Side-chain swaps in a nanobody against an Erwiniaceae protein

The target was a large polyvalent protein associated domain-containing protein from Erwiniaceae, possibly a single domain of it: MIQRSQGRQVVSHIRKDLKIEFPGVKFSVKKQSIDSISINWTNGPTEKEVRRIIVKYSSDFVEIKYIFTDRHYSDVMKRKAVEMIIRKFGRYLDGEEITLERFNKGELYHVGQVYFRHGQGVQGEIKATLENMKE

The starting design was a nanobody: QVQLQESGGGLVQAGGSLRLSCAASGSISSFKIVGWYRQAPGKQRELVAHSTSDGSKKYADSVKGRFTISRDNAKNTVYLQMNSLKPEDTAVYYCNALKPVGKIIFTRYWGQGTQVTVSS

All structures and binding effects here were computational predictions, with no experimental measurements behind them. Numbering runs sequentially along each chain.

The binder laid its CDR3 loop alongside a target strand, with residues 104, 106 and 108 making backbone hydrogen bonds to target Ile67 and Thr69. Binder Ile105 reached the target's helical Ile54 and Val55, while Leu98 and Phe106 met target Phe68. The framework added contacts, including a hydrogen bond from binder Trp110 to target Asp70. Each design was built from the current lead, initially this one, and compared with it.

The first design was Arg108→Ala, removing a side chain that rested against target Asp70. Predicted affinity decreased. Alanine kept the backbone bond to target Thr69 and touched Phe68 instead of Asp70, while binder Thr107 lost its contacts with target Glu47 and Thr69. A long, positive side chain probably suited this acidic neighbourhood better.

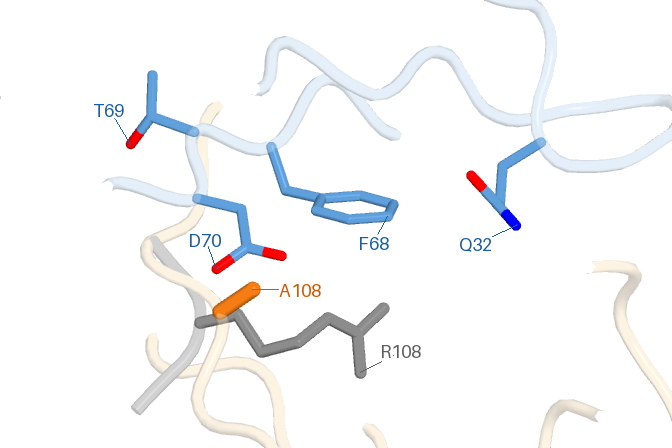
Arg108→Ala near target Phe68, Thr69 and Asp70, with the old side chain gray, the new one orange and target residues blue. Dashes in these pictures mark polar contacts in a single prediction; some don't hold up in repeat predictions, and the text doesn't count them.

Leu98→Phe + Ile105→Val changed the leucine touching target Phe68 and the isoleucine touching Ile54, Val55 and Ile67. The design ranked far lower, and no reliable binding arrangement emerged. Crowding at 98 or an underfilled hydrophobic patch at 105 could have been responsible.

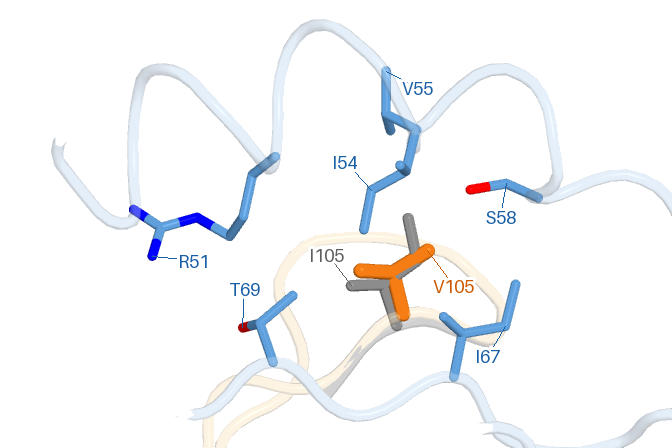
Ile105→Val among target Arg51, Ile54, Val55, Ser58 and Ile67.

Ile104→Tyr + Phe106→Ser altered residues paired with the target strand: Ile104 lay against target Ser58, Lys65 and Ile67, and Phe106 against Tyr66 and Phe68. This came out far behind in the prediction, with its placement uncertain. Serine may have left the aromatic patch uncovered, and tyrosine may have been too large for 104.

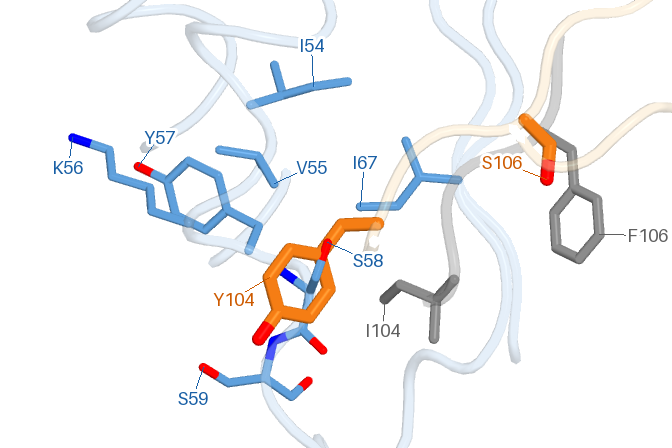
Ile104→Tyr + Phe106→Ser, laid onto the lead's pose, near target Val55, Ser58 and Ile67.

Ile104→Leu + Phe106→Tyr + Thr107→Ala revisited those positions and included the threonine that touched target Glu47 and hydrogen-bonded to Thr69. The design ranked lower. Tyr106 kept the phenylalanine's contacts, but Leu104 lost side-chain contact with target Ile67, and Ala107 had no hydroxyl to offer Thr69. Either loss could explain the decline.

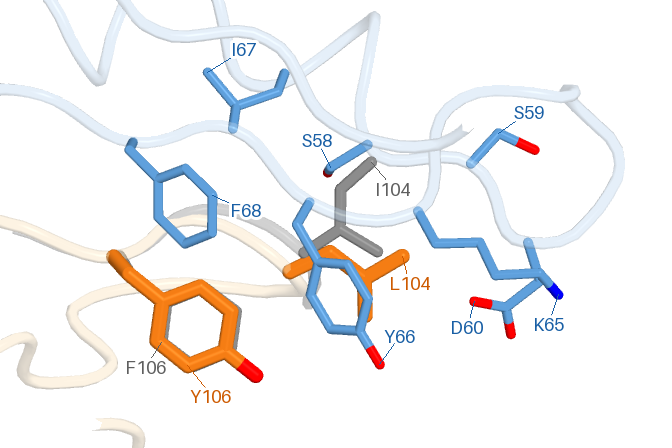
Ile104→Leu + Phe106→Tyr beside target Ser58, Lys65, Tyr66, Ile67 and Phe68.

Val101→Phe + Ile104→Pro + Ile105→Glu replaced the valine touching target Arg51 and both isoleucines beside target Ile67. Predicted affinity decreased sharply, and the binder could not be placed with confidence. Proline lacks the backbone NH used in strand pairing, and glutamate would bring charge into a hydrophobic patch, though neither was tested alone.

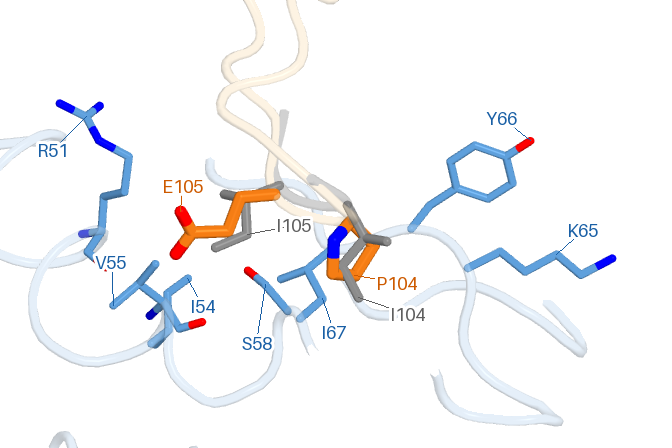
Ile104→Pro + Ile105→Glu, laid onto the lead's pose, near target Ile54, Val55 and Ile67.

Lys103→Ser exchanged a lysine that formed a salt bridge with target Asp60. It came out behind in the prediction. Serine hydrogen-bonded to the backbone of target Ser58 instead. This design alone could not show whether the missing charge or a change in the loop's preferred shape was the cause.

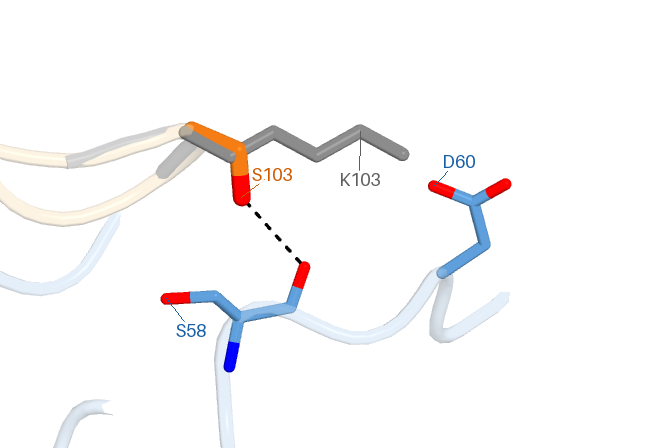
Lys103→Ser beside target Ser58 and Asp60.

Lys32→Tyr + Val101→Tyr changed a CDR1 lysine with no steady contact and the valine beside target Arg51. Predicted affinity increased, and this became the current lead, carrying both tyrosines forward. Tyr32 reached target Tyr66, Tyr101 lay against Arg51, and binder Thr107 gained a hydrogen bond to that arginine. Aromatic rings pair well with other rings and with arginine, so either swap might have helped.

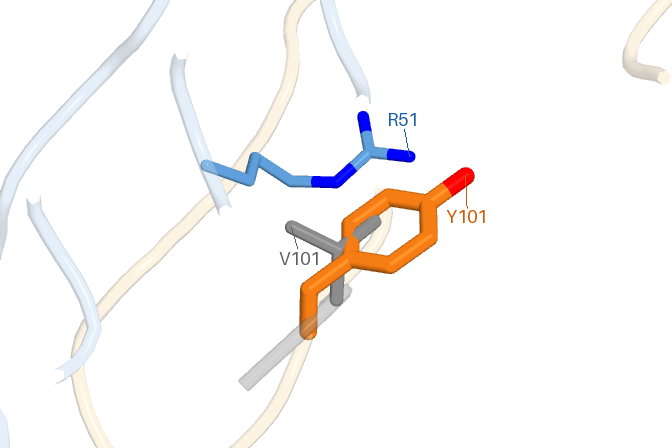
Val101→Tyr beside target Arg51.

Leu98→His + Phe106→Ile replaced residues that both touched target Phe68, with Phe106 also touching Tyr66. The design ranked far lower. The new residues reached the same partners and the backbone pairing survived, so the contacts did not explain the drop. Losing the ring at 106 or adding polarity at 98 may have spoiled the fit.

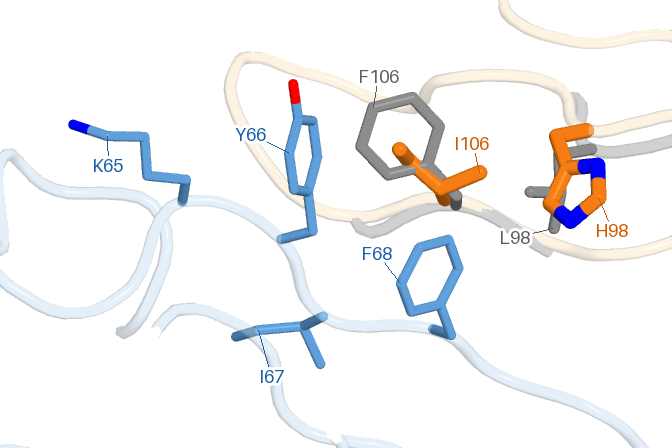
Leu98→His + Phe106→Ile near target Tyr66 and Phe68.

Tyr32→Lys + Lys103→Pro + Phe106→Tyr involved the binder's contacts with target Tyr66, Asp60 and the Tyr66–Phe68 patch, respectively. Predicted affinity was about unchanged, and the lead stayed. Lys32 made no steady contact, Pro103 touched target Ser58 in place of the salt bridge, and Tyr106 kept the ring's contacts. Gains and losses may have cancelled.

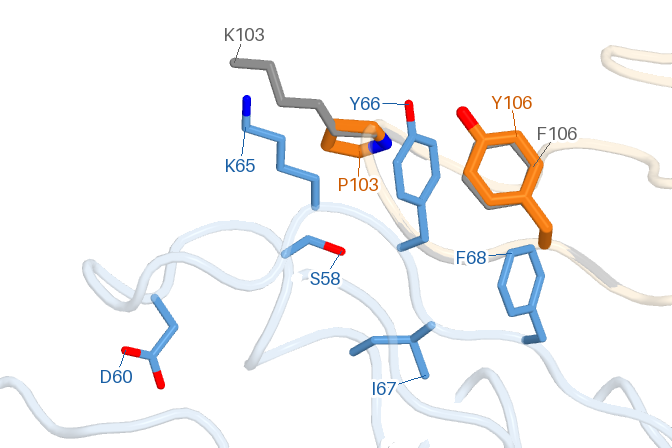
Lys103→Pro + Phe106→Tyr near target Ser58, Asp60, Tyr66 and Phe68.

In Ile104→Glu + Ile105→Phe, the first isoleucine had lain against target Ser58, Lys65 and Ile67, and the second against Arg51, Ile54 and Val55. The pair came out far behind in the prediction. The binder adopted a different pose, with Glu104 only grazing the target and Phe105 moving to target Tyr66 and Phe68. The original site apparently could not accommodate the charge, the ring or both.

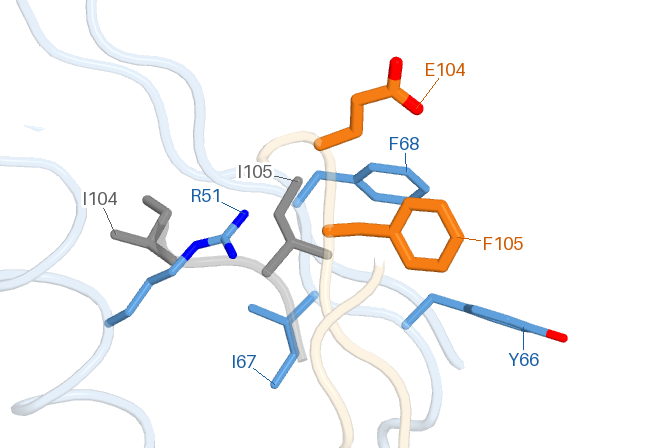
Ile104→Glu + Ile105→Phe near target Arg51, Tyr66 and Phe68, with the lead laid onto the variant's pose.

Leu98→Phe + Ile104→Tyr + Tyr109→Asn changed the leucine at target Phe68, the isoleucine beside Ile67, and a binder tyrosine that only brushed target Arg51 and Glu131. Predicted affinity fell steeply. Phe98 still touched Phe68, Tyr104 hydrogen-bonded to target Asp60, and Asn109 bonded to target Lys127. Those new bonds did not save the design, perhaps because the added rings fitted poorly; each had already appeared in a design that ranked far lower.

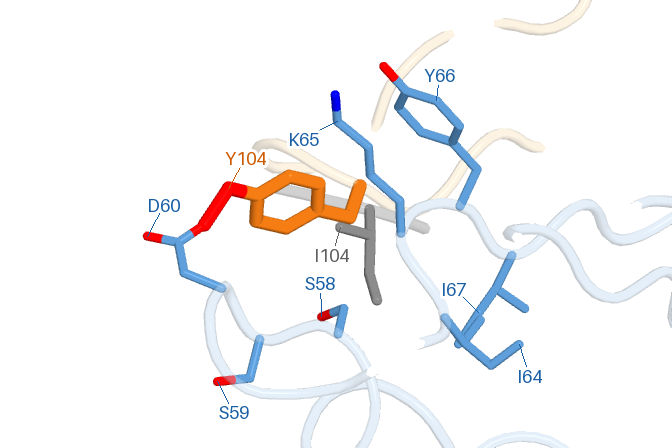
Ile104→Tyr among target Ser58, Asp60, Lys65, Tyr66 and Ile67.

Tyr101→Leu changed only the residue lying against target Arg51. It ranked far lower and yielded no dependable pose. Losing the ring's contact with arginine may have contributed, but valine had supported a pose in the starting design, so an aromatic was not the only workable shape.

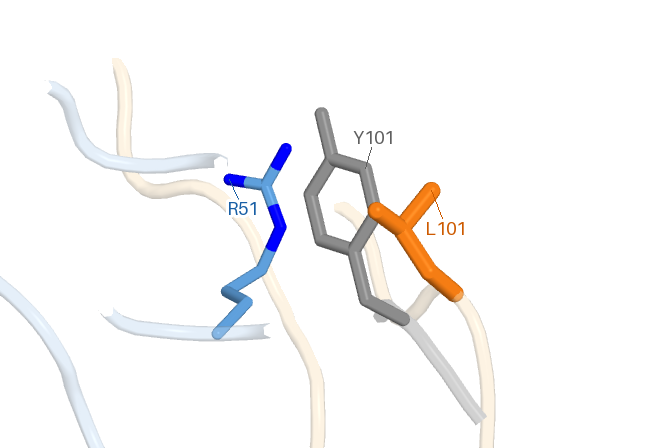
Tyr101→Leu, laid onto the lead's pose, beside target Arg51.

Leu98→Pro replaced the leucine touching target Phe68. Predicted affinity decreased greatly. Proline hardly reached Phe68, the pose shifted, and binder Ile105 lost contact with target Val55. Its constrained backbone may have distorted the base of CDR3.

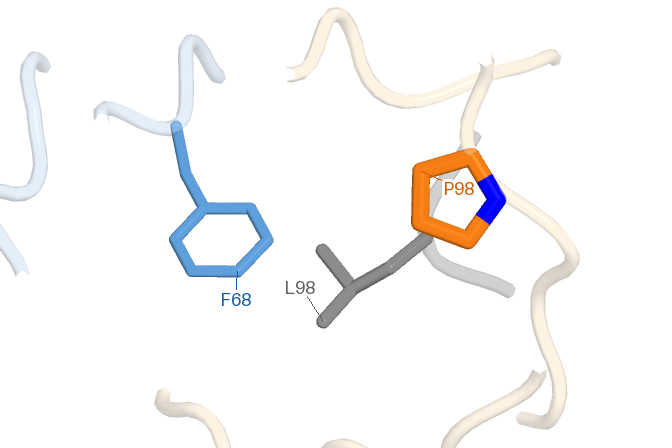
Leu98→Pro beside target Phe68.

Thr107→Ser trimmed a methyl group from the residue that touched target Glu47 and hydrogen-bonded to Arg51 and Thr69. The design came out behind in the prediction. Serine kept those bonds and added one to Glu47, so hydrogen bonding did not explain the result. Threonine's branch probably supplied useful packing or favored the extended backbone.

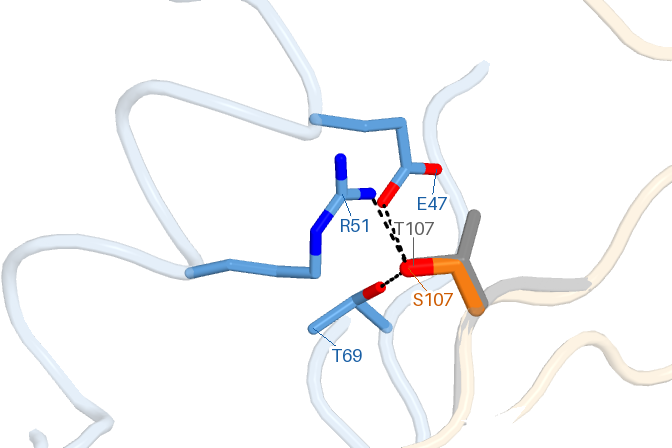
Thr107→Ser among target Glu47, Arg51 and Thr69.

Phe106→Tyr, now alone, added a hydroxyl to the ring lying against target Tyr66 and Phe68. It ranked higher and was carried forward in the current lead. Its own contacts were unchanged, but binder Ile33 reached target Tyr66, Ile104 reached Phe61, and Ser25 reached Gln120, while Ile105 lost Val55. A subtle reseating may explain the gain, which other swaps had perhaps masked earlier.

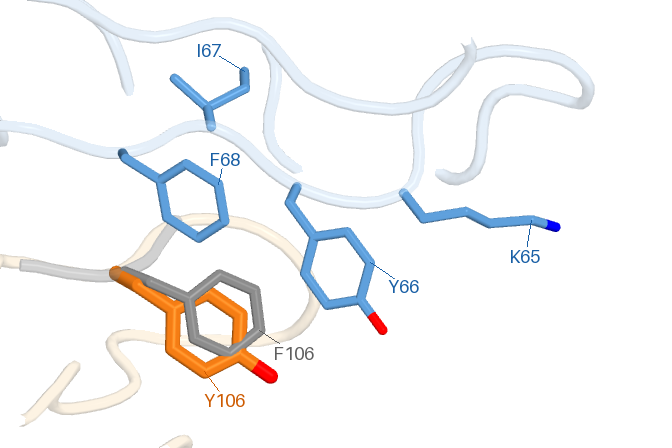
Phe106→Tyr beside target Lys65, Tyr66, Ile67 and Phe68.

Lys103→Pro, also alone, replaced the salt-bridge partner of target Asp60. The design came out about level in the prediction and was not adopted. Proline touched target Ser58, and binder Ile104 lost contact with Phe61. The salt bridge therefore looked dispensable: proline may have compensated by stiffening the loop, as serine could not.

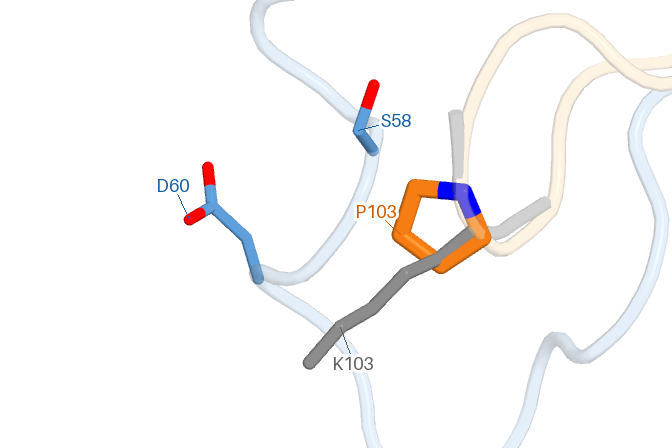
Lys103→Pro beside target Ser58 and Asp60.

Tyr106→Glu + Arg108→His + Tyr109→Phe changed the ring on target Tyr66 and Phe68, the arginine now salt-bridged to Asp70, and a binder tyrosine grazing target Glu131. The design ranked far lower. In a different pose, Glu106 formed a salt bridge with target Arg51 but sat close to the like-charged Glu47, while His108 and Phe109 met target Lys127. Losing the aromatic anchor plausibly helped undo the strand pairing.

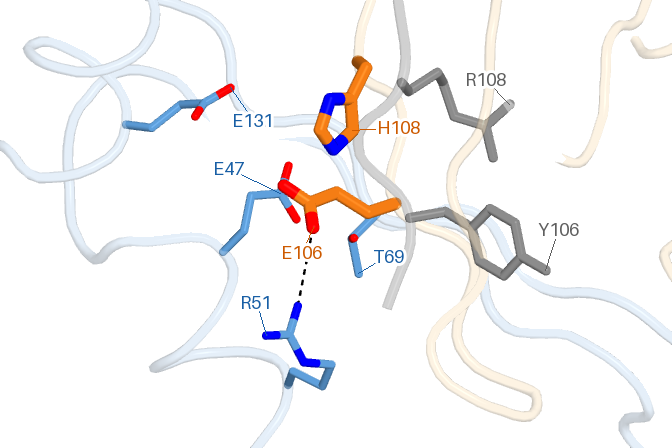
Tyr106→Glu + Arg108→His near target Glu47, Arg51 and Thr69, with the lead laid onto the variant's pose.

Lys57→Thr + Leu98→Ala + Lys103→Pro changed a CDR2 lysine with no steady contact, the leucine at target Phe68, and the lysine paired with Asp60. Predicted affinity increased, and all three swaps were kept. Thr57 made no steady contact, and Pro103 only skimmed the target. Ala98 still touched Phe68, now joined by binder Ile33 and Arg108, although Arg108 lost its salt bridge. Since proline alone had been neutral, the smaller residue at 98 may have let its neighbours close in, but an indirect effect of Thr57 could not be excluded.

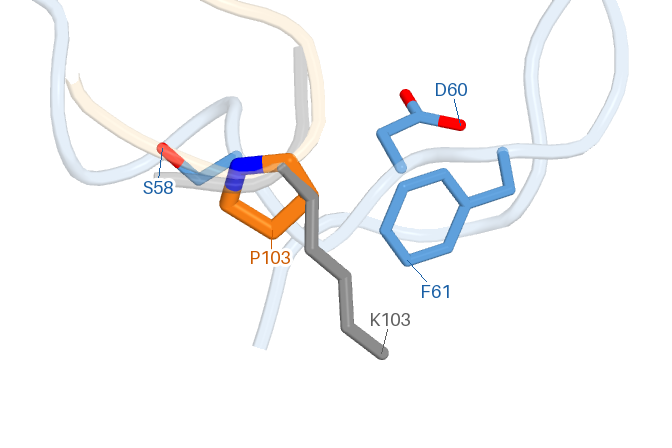
Lys103→Pro near target Ser58, Asp60 and Phe61.

That design was the best overall. It ranked far higher than the start, with a confidently predicted interface, and carried Lys32→Tyr + Lys57→Thr + Leu98→Ala + Val101→Tyr + Lys103→Pro + Phe106→Tyr.

Its sequence was: QVQLQESGGGLVQAGGSLRLSCAASGSISSFYIVGWYRQAPGKQRELVAHSTSDGSTKYADSVKGRFTISRDNAKNTVYLQMNSLKPEDTAVYYCNAAKPYGPIIYTRYWGQGTQVTVSS

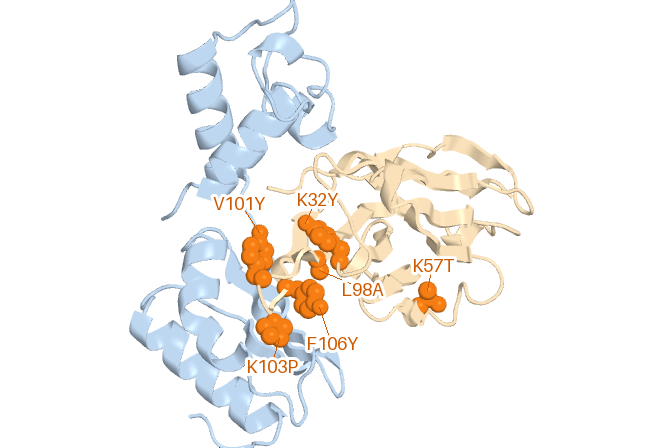
The final complex, with the target pale blue, the binder pale orange and side chains that differ from the start as orange spheres.

Against this target, the predictions favored a CDR3 whose residues 104 to 108 paired with the strand at target Ile67 and Thr69. They favored isoleucine at binder 104 and 105 against the surface around target Ile54, Val55 and Ile67, and an aromatic ring, preferably tyrosine, at 106 against target Tyr66 and Phe68. Threonine at 107 and arginine at 108 suited the polar patch of target Glu47, Arg51, Thr69 and Asp70. Tyrosine at 101 beside target Arg51 and alanine at 98 beside Phe68 were also favored, though each arrived with other swaps. Position 103 accepted lysine or proline.

The predictions argued against proline at 98, leucine at 101, serine at 103, and trimming 107 or 108. On the less direct evidence of combined swaps, they also disfavored large rings at 98, 104 or 105, negative charge at 104 to 106, and any loss of the ring at 106.